# Fitting a minibinder to a DinB family protein

How do you cover a surface where greasy side chains lie among histidines and charged groups? A binder has to bury the first without stranding the others. That is the problem posed by our target, a bacterial DinB family protein.

The target: MSMLPMLKRLLHHDLWANRRAIDMSRALPEESERCRKLMAHILTSKKMWLGRIHDTPDGKLDSWPDLSWNEVEDLLAEMNLAVPAYLDSLTEDDMPRVISYVNPKGMHISVRLGDILTHSMLHGQYHRAQVASSVREAGGEPVMTDLIVMAIGELKAEQGG

Our starting binder, two helices joined by a loop: NEEEADELAEEIYSMQEELYIMAEPYFERFEDGEDDMDGEEFIEIIEEIKELLQEIYEKVQEYEKLVSS

This is the structural model for those sequences.
């Protein structure tokens, strides 16, 4: 069973979805602290996981930083470069590769790379649903970011729509 | 046909909802890798999540083929 093609598409979708989530949050007439904190969390968590994968200091980042929207935008741009570059470096043989790190509780954790990537995709999807809910509660217009929505949009573009 | 594509899309939306429902208790335990992500319980849950994700991915591909034919 081949995981990597699926994960590449799901994580590519994740990048597309983050742009939309930021856009709907920033379209609100008044700034939403919750939306901003959620987007900062989604993006910082990706950077943290890349740090754990590569054994760099980023693996110890606080995943709930208080970032400005400008800092969120900069982090989005950074992750939009780093995540695809990392995925392009992988082959299917990397999926079972074990990544080891020490969590904030001092526990030694070993987890498969494929599971980290699965976790990161689901994490983005989960918190973007909270962003959409927060936008709706603030009186804004939430947009759907599910994979099928991106697929429908791409097909319409191909068919001259 | 278009009716078949619409039904498939509705099925996919329902599966996305199921995935979200699974995600909430999962992240209460494992967000940011703070809990034991190499234990038996984690393995069972992440395998179930991967199975649902694989099914969603395949049905989206099926949808794309159906609409493109």
């Amino acid at each position: 069973m081949s995981m990597l093609p699926m994960l590449k598409r799901l994580l590519h979708h994740d990048l597309w979805a983050n742009r939309r989530a930021i856009d709907m949050s920033r379209a609100l007439p008044e700034e939403s602290e919750r939306c901003r904190k959620l987007m900062a969390h989604i993006l910082t968590s990706k950077k943290m996981w890349l740090g754990r994968i590569h054994d760099t200091p980023d693996g110890k980042l606080d995943s709930w930083p208080d970032l400005s929207w400008n800092e969120v935008e900069d982090l989005l741009a950074e992750m939009n470069l780093a995540v695809p570059a990392y995925l392009d470096s992988l082959t299917e043989d990397d999926m079972p590769r074990v990544i080891s790190y020490v969590n904030p509780k001092g526990m030694h954790i070993s987890v498969r790379l494929g599971d980290i990537l699965t976790h990161s995709m689901l994490h983005g999807q989960y918190h973007r649903a909270q962003v959409a809910s927060s936008v709706r509660e603030a009186g804004g217009e939430p947009v759907m970011t599910d994979l099928i929505v991106m697929a429908i949009g791409e097909l319409k573009a191909e068919q001259g729509g | 046909n278009e009716e078949e594509a619409d039904e498939l899309a509705e099925e996919i939306y329902s599966m996305q909802e199921e995935l979200y429902i699974m995600a909430e208790p999962y992240f209460e335990r494992f967000e940011d890798g703070e809990d034991d992500m190499d234990g038996e319980e984690f393995i069972e849950i992440i395998e179930e999540i991967k199975e649902l994700l694989q099914e969603i991915y395949e049905k989206v591909q099926e949808y794309e083929k159906l609409v493109s034919s």

Every structure and every change in binding here is computed, and none is confirmed by measurement. Swaps are always in the binder, and each variant is built on the current lead, our best design so far.

## 1. F30H/G33I/D38W

Flagging F30H/G33I/D38W: predicted binding is probably indistinguishable from the starting design's. In the loop, W38 gives up aspartate's hydrogen bond to the backbone of target S110, spreads across target W49, I109, V111 and H119, and hydrogen-bonds to target Y101. H30 and I33 make no lasting contact. All that new surface brings no net gain, so we keep the start.

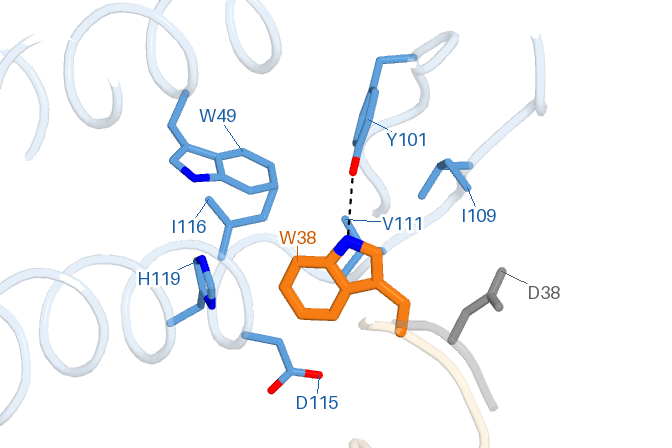
D38W near target W49, Y101, V111 and H119, with the old binder overlaid on the new pose (old side chain gray, new orange, target residues blue). Only one of the repeated predictions is pictured each time, with dashes for its possible hydrogen bonds; the text counts only contacts that most of the models share.

## 2. L19F/F27Y

Note that L19F/F27Y is expected to weaken the complex. In the first helix, F19 extends to target Y126, and Y27 adds a hydrogen bond to target H119. But binder M37 loses its hold on target W49, V111 and H119. Perhaps the larger rings crowd out the loop.

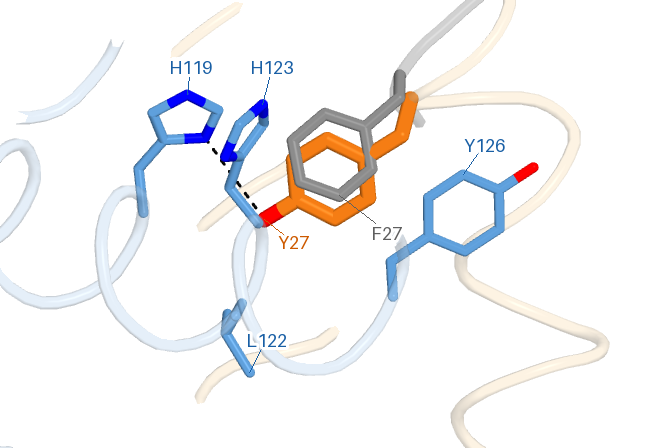
F27Y among target H119, L122, H123 and Y126.

## 3. E24K/F27A/M37R

For predicted binding, E24K/F27A/M37R is highly detrimental. F27 lies across target H119, L122, H123 and Y126, whereas alanine reaches only Y126. R37 merely grazes the patch that methionine covers, while K24 keeps its contact. Losing hydrophobic cover in two places is a plausible cause.

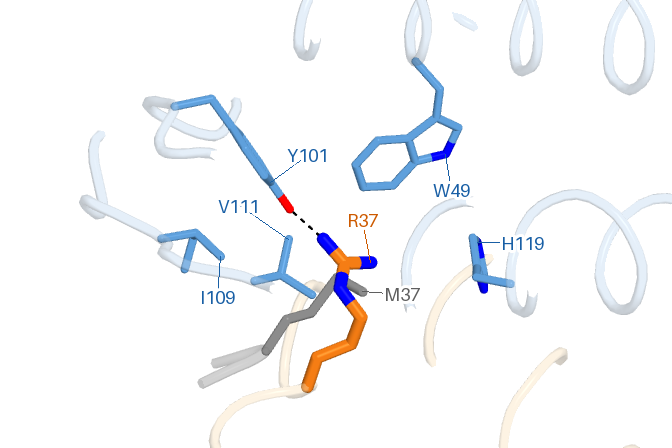
M37R near target W49, V111 and H119.

## 4. D35S/D38E

With D35S/D38E, we expect binding to decrease. S35 gives up only a glancing contact. The longer E38 trades the hydrogen bond to target S110 for contact with target M107 and I109. Since the first variant loses that bond harmlessly, the contacts offer no clear explanation.

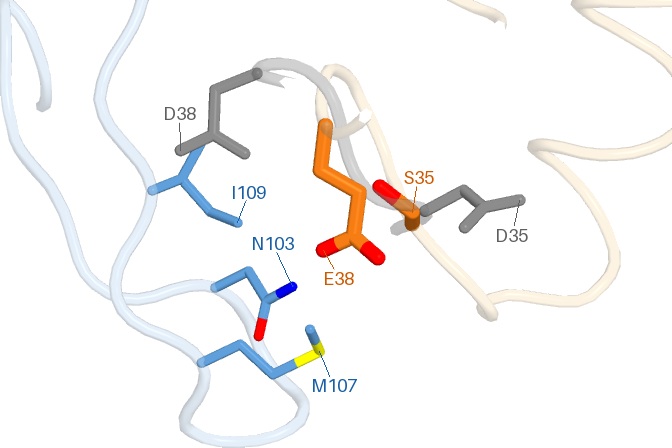
D38E and D35S near target N103, M107 and I109, with the old binder overlaid on the new pose.

## 5. Q54A/E64D

The change is Q54A/E64D, and the predicted hold is looser. Both swaps shorten side chains on the second helix. A54 leaves target M1 and hardly reaches M6. D64 keeps the salt bridge to target R9 but, along with binder Y63, loses target L155. Either retreat could matter.

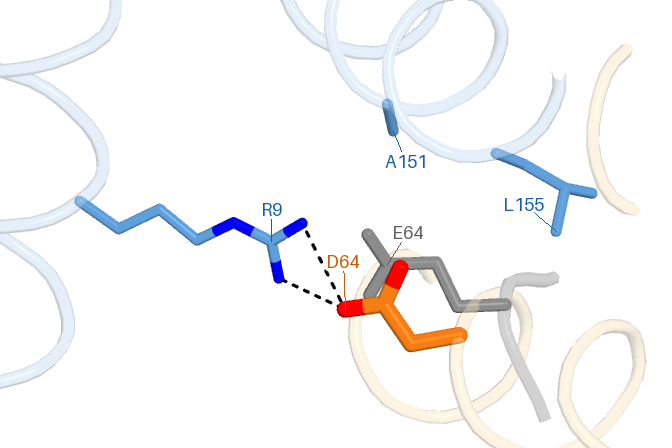
E64D near target R9, A151 and L155.

## 6. F27K/D35G

The modelled interaction of F27K/D35G loses a great deal of strength. No reliable pose emerges, so we have no new contacts to read. Lysine would bring a charge where phenylalanine covers target L122 and its aromatic neighbours, though the flexible glycine in the loop may contribute.

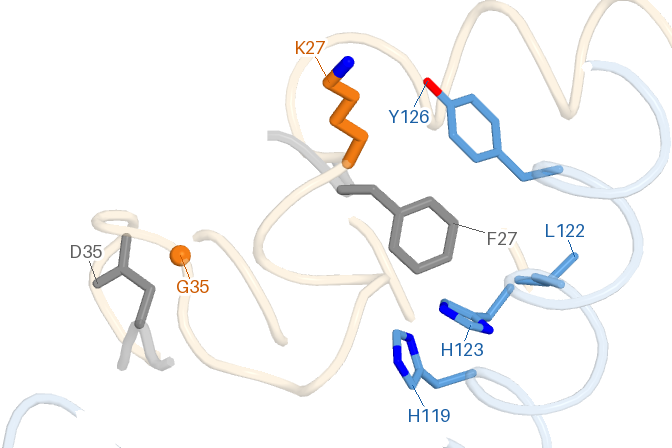
F27K and D35G, with target H119, L122, H123 and Y126.

## 7. Y26S/F42H/E64M

Flagging Y26S/F42H/E64M: predicted to be much looser than the current lead. Again, the placement is too uncertain to interpret. Serine removes the ring that rests on and hydrogen-bonds to target H119, methionine cannot form a salt bridge with target R9, and histidine replaces a phenylalanine that only brushes the target. We cannot separate their effects.

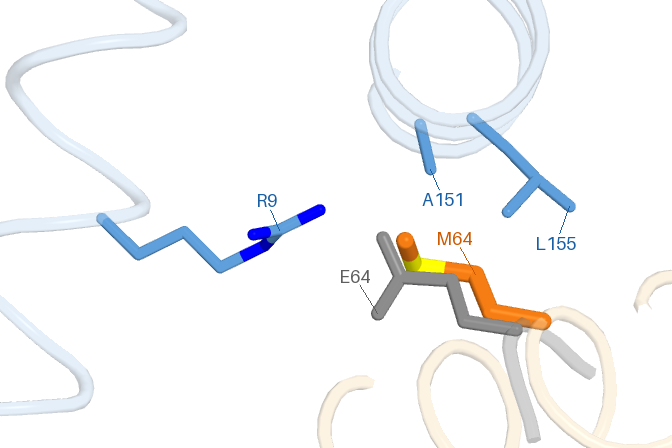
E64M, with target R9, A151 and L155.

## 8. Q16E/F27M/I43Q

Note that Q16E/F27M/I43Q is expected to strengthen the complex. M27 retains phenylalanine's partners, target H119, L122, H123 and Y126, so a flexible hydrophobic chain can apparently replace the ring. E16 hydrogen-bonds to the backbone of target L147 and I148, despite the like charge of target D146 nearby. Q43, on the second helix, gains a hydrogen bond to target R112.

No swap can claim the credit alone, and all three go into our new lead.

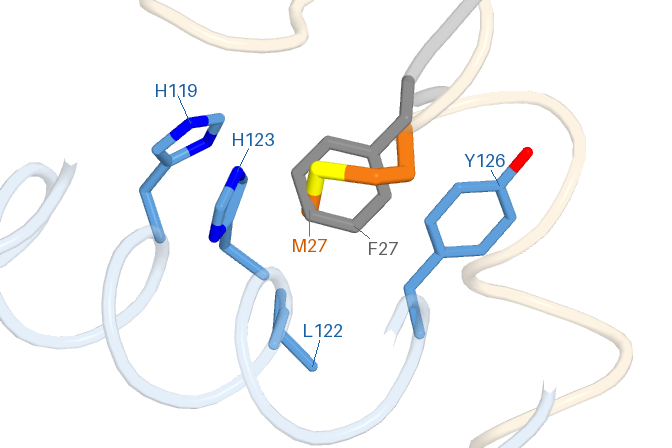
F27M among target H119, L122, H123 and Y126.

## 9. E34G/D38A/E62R

For predicted binding, E34G/D38A/E62R is neutral. The loop gives up hydrogen bonds to target N103 and S110, and position 62 stays clear of the target. Those loop bonds seem dispensable, perhaps because water readily replaces them. The lead stands.

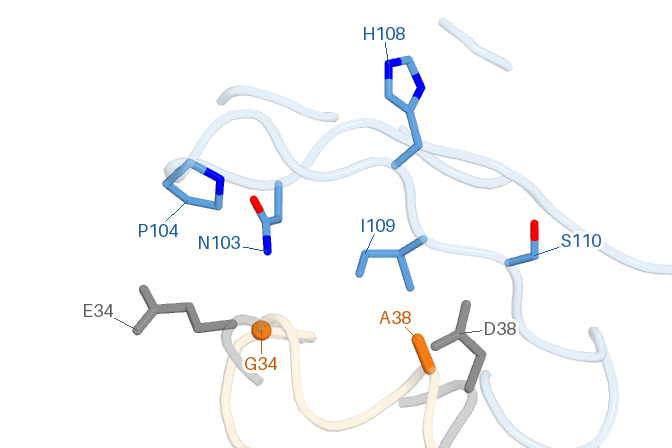
E34G and D38A near target N103, P104, I109 and S110.

## 10. E31R/Q54I/E64D

With E31R/Q54I/E64D, binding is expected to stay level. R31 loses glutamate's hydrogen bonds to target H41 and H127, while I54 adds target M3 to its methionine neighbours. D64 again keeps target R9 and loses L155. Gains may offset losses here, and aspartate at 64 is evidently tolerable in some company.

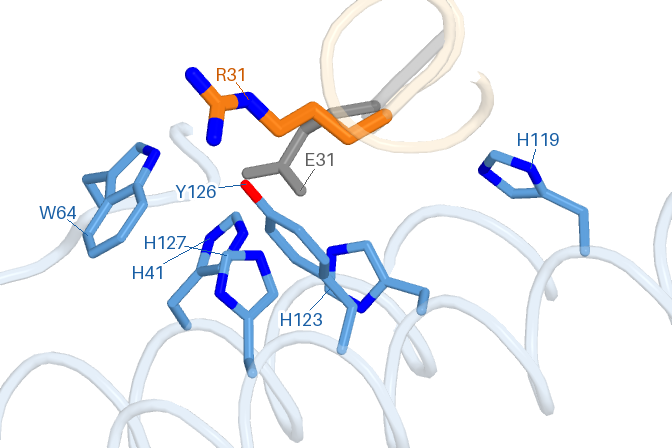
E31R near target H41, H119, Y126 and H127.

## 11. I49L/S68N

The change is I49L/S68N, and the predicted hold is looser. L49 still meets target L122, and N68, near the binder's end, remains marginal. Elsewhere, binder Y26 loses target L122 and binder L53 loses target M121. Moving the side chain's branch point may disturb the fit between helices.

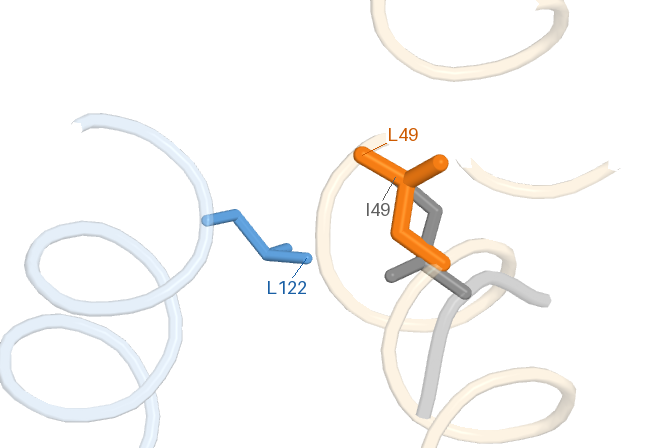
I49L beside target L122.

## 12. L53T/E64Y

The modelled interaction of L53T/E64Y loses strength. T53, smaller and more polar than leucine, keeps target M6 and L10 but misses M121. Y64 exchanges the salt bridge for hydrogen bonds to target R9 and E154. Thinner hydrophobic packing is a plausible cause, though tyrosine's bulk may also count.

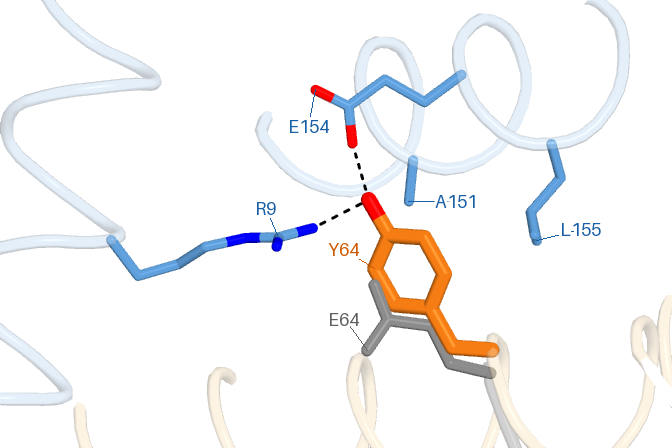
Target R9, A151, E154 and L155 around E64Y.

## 13. E34G/D36G

Flagging E34G/D36G: predicted binding is probably no different from the current lead's. G34 again lets go of target N103 and P104, and G36 sheds a faint contact with target M107 and I109. This stretch of loop seems to contribute little in this design, and we carry neither swap forward.

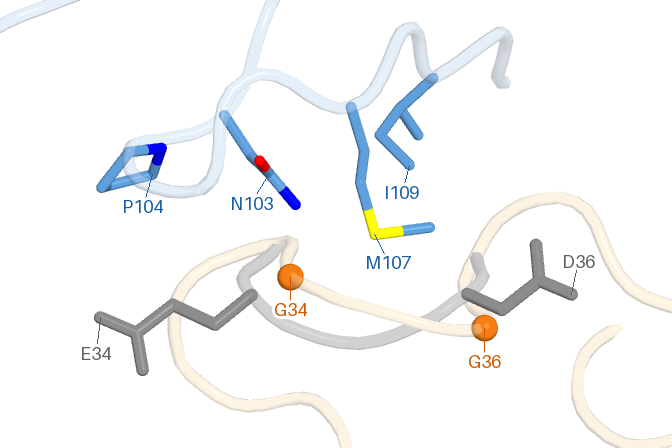
E34G and D36G near target N103, P104, M107 and I109.

## 14. E34T/F42N

Note that E34T/F42N is expected to strengthen the complex. T34 only brushes target K105, and N42 gives up phenylalanine's contact with target V111 and D115. The gains appear elsewhere: binder F30 settles against target W49 and H119, and the backbone of binder G33 hydrogen-bonds to target K105.

We can infer that the loop and its surroundings reseat. This pair joins the lead.

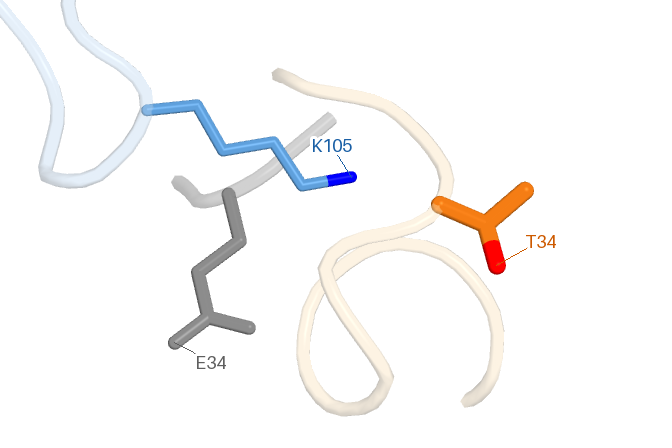
E34T beside target K105, with the old binder overlaid on the new pose.

## 15. E28D/G33S/E64Q

For predicted binding, E28D/G33S/E64Q is neutral. D28 adds a hydrogen bond to target Y126, and S33 keeps the backbone bond to target K105. Q64 replaces the salt bridge with hydrogen bonds to target R9, E154 and A151, suggesting that position 64 can do without a charge. The lead is unchanged.

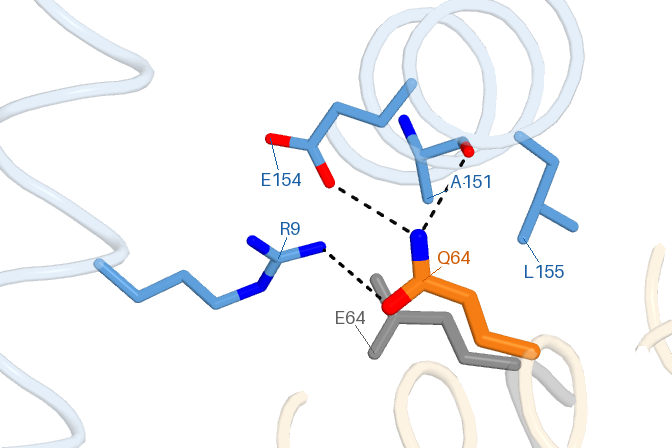
E64Q among target R9, A151, E154 and L155.

## 16. M37L/D38A/I46L

With M37L/D38A/I46L, we expect binding to stay level. L37 keeps target V111 and H119 but loses W49, D115 and I116. A38 scarcely reaches the target, while L46 adds target T118. Unlike arginine, leucine preserves some hydrophobic cover at 37, which may be enough. We keep the lead.

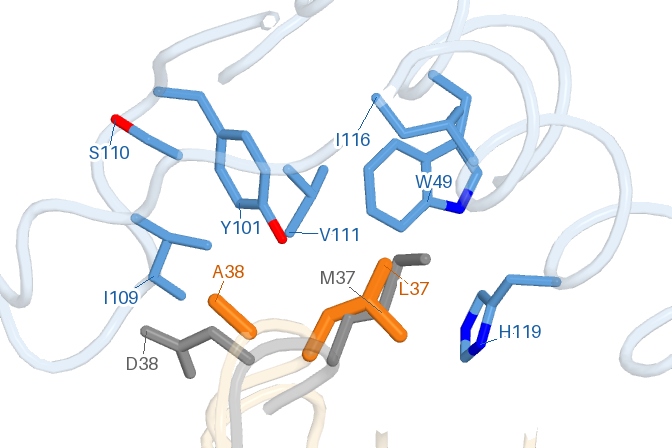
M37L and D38A near target W49, I109, V111 and H119.

## 17. I12M/T34E/D36W

The change is I12M/T34E/D36W, and the predicted hold is far looser. M12 still meets target I148, and the restored E34 finds no steady partner. In the current lead, D36 hydrogen-bonds to target Y101 and N103. Tryptophan abandons these for target V111 and H119, where binder M37 sits, so it may unseat the loop.

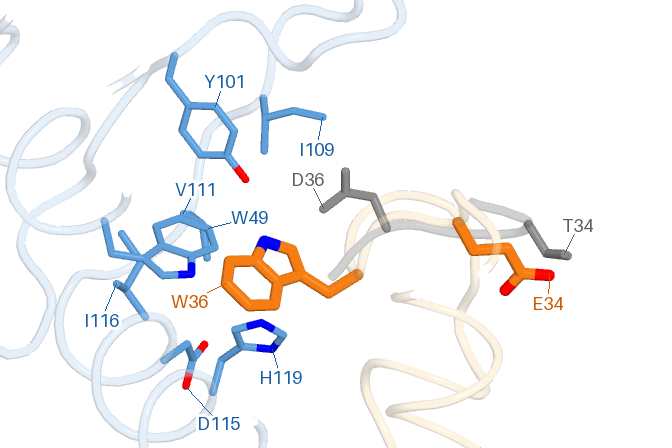
D36W and T34E near target Y101, V111 and H119, with the old binder overlaid on the new pose.

## 18. Y13N/D38V

The modelled interaction of Y13N/D38V loses strength. Y13, on the first helix, rests against target M144 and D146, which the short asparagine hardly reaches. Binder Y20 also loses target Y126, while V38 retains target I109. The missing ring is the likelier cause, though it is not isolated.

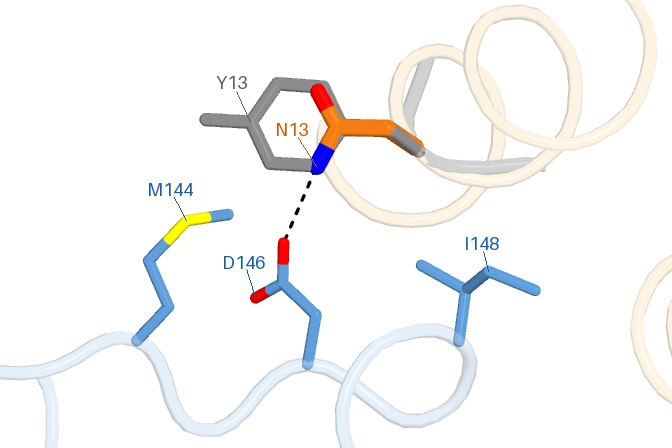
Y13N near target M144, D146 and I148.

## What this target wants

Our best design is variant 14, carrying Q16E/F27M/E34T/F42N/I43Q. It is predicted to bind better than the start, with a confidently modelled interface.

Its sequence: NEEEADELAEEIYSMEEELYIMAEPYMERFEDGTDDMDGEENQEIIEEIKELLQEIYEKVQEYEKLVSS

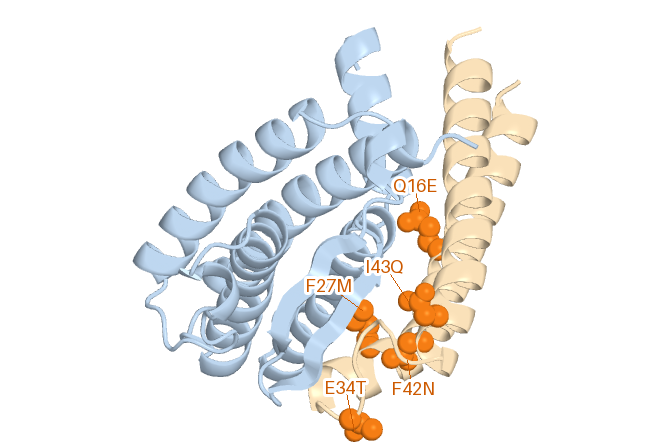
The final complex, with the target pale blue, the binder pale orange and side chains that differ from the start as orange spheres.

Swaps come in groups, so each lesson is an inference. The predictions favor hydrophobic cover around target H119, L122 and W49: methionine at binder position 27, methionine or leucine at 37, and the rings of Y26 and F30 alongside. On the second helix, they favor keeping I49 against target L122 and L53 against target M6, L10 and M121. Binder I12, Y13 and Y63 cover the stretch from target M144 to L155.

Among polar positions, the predictions favor E16 against the target backbone, glutamate or glutamine at 64 facing target R9, and T34 together with N42, which leave D36 hydrogen-bonded to target Y101 and N103.

They disfavor variants that put positive charge at 27 or 37, small side chains at 13, 26, 27 or 53, or tryptophan at 36. Extra contacts alone do not ensure tighter predicted binding, so judge each swap by how its neighbours sit as well.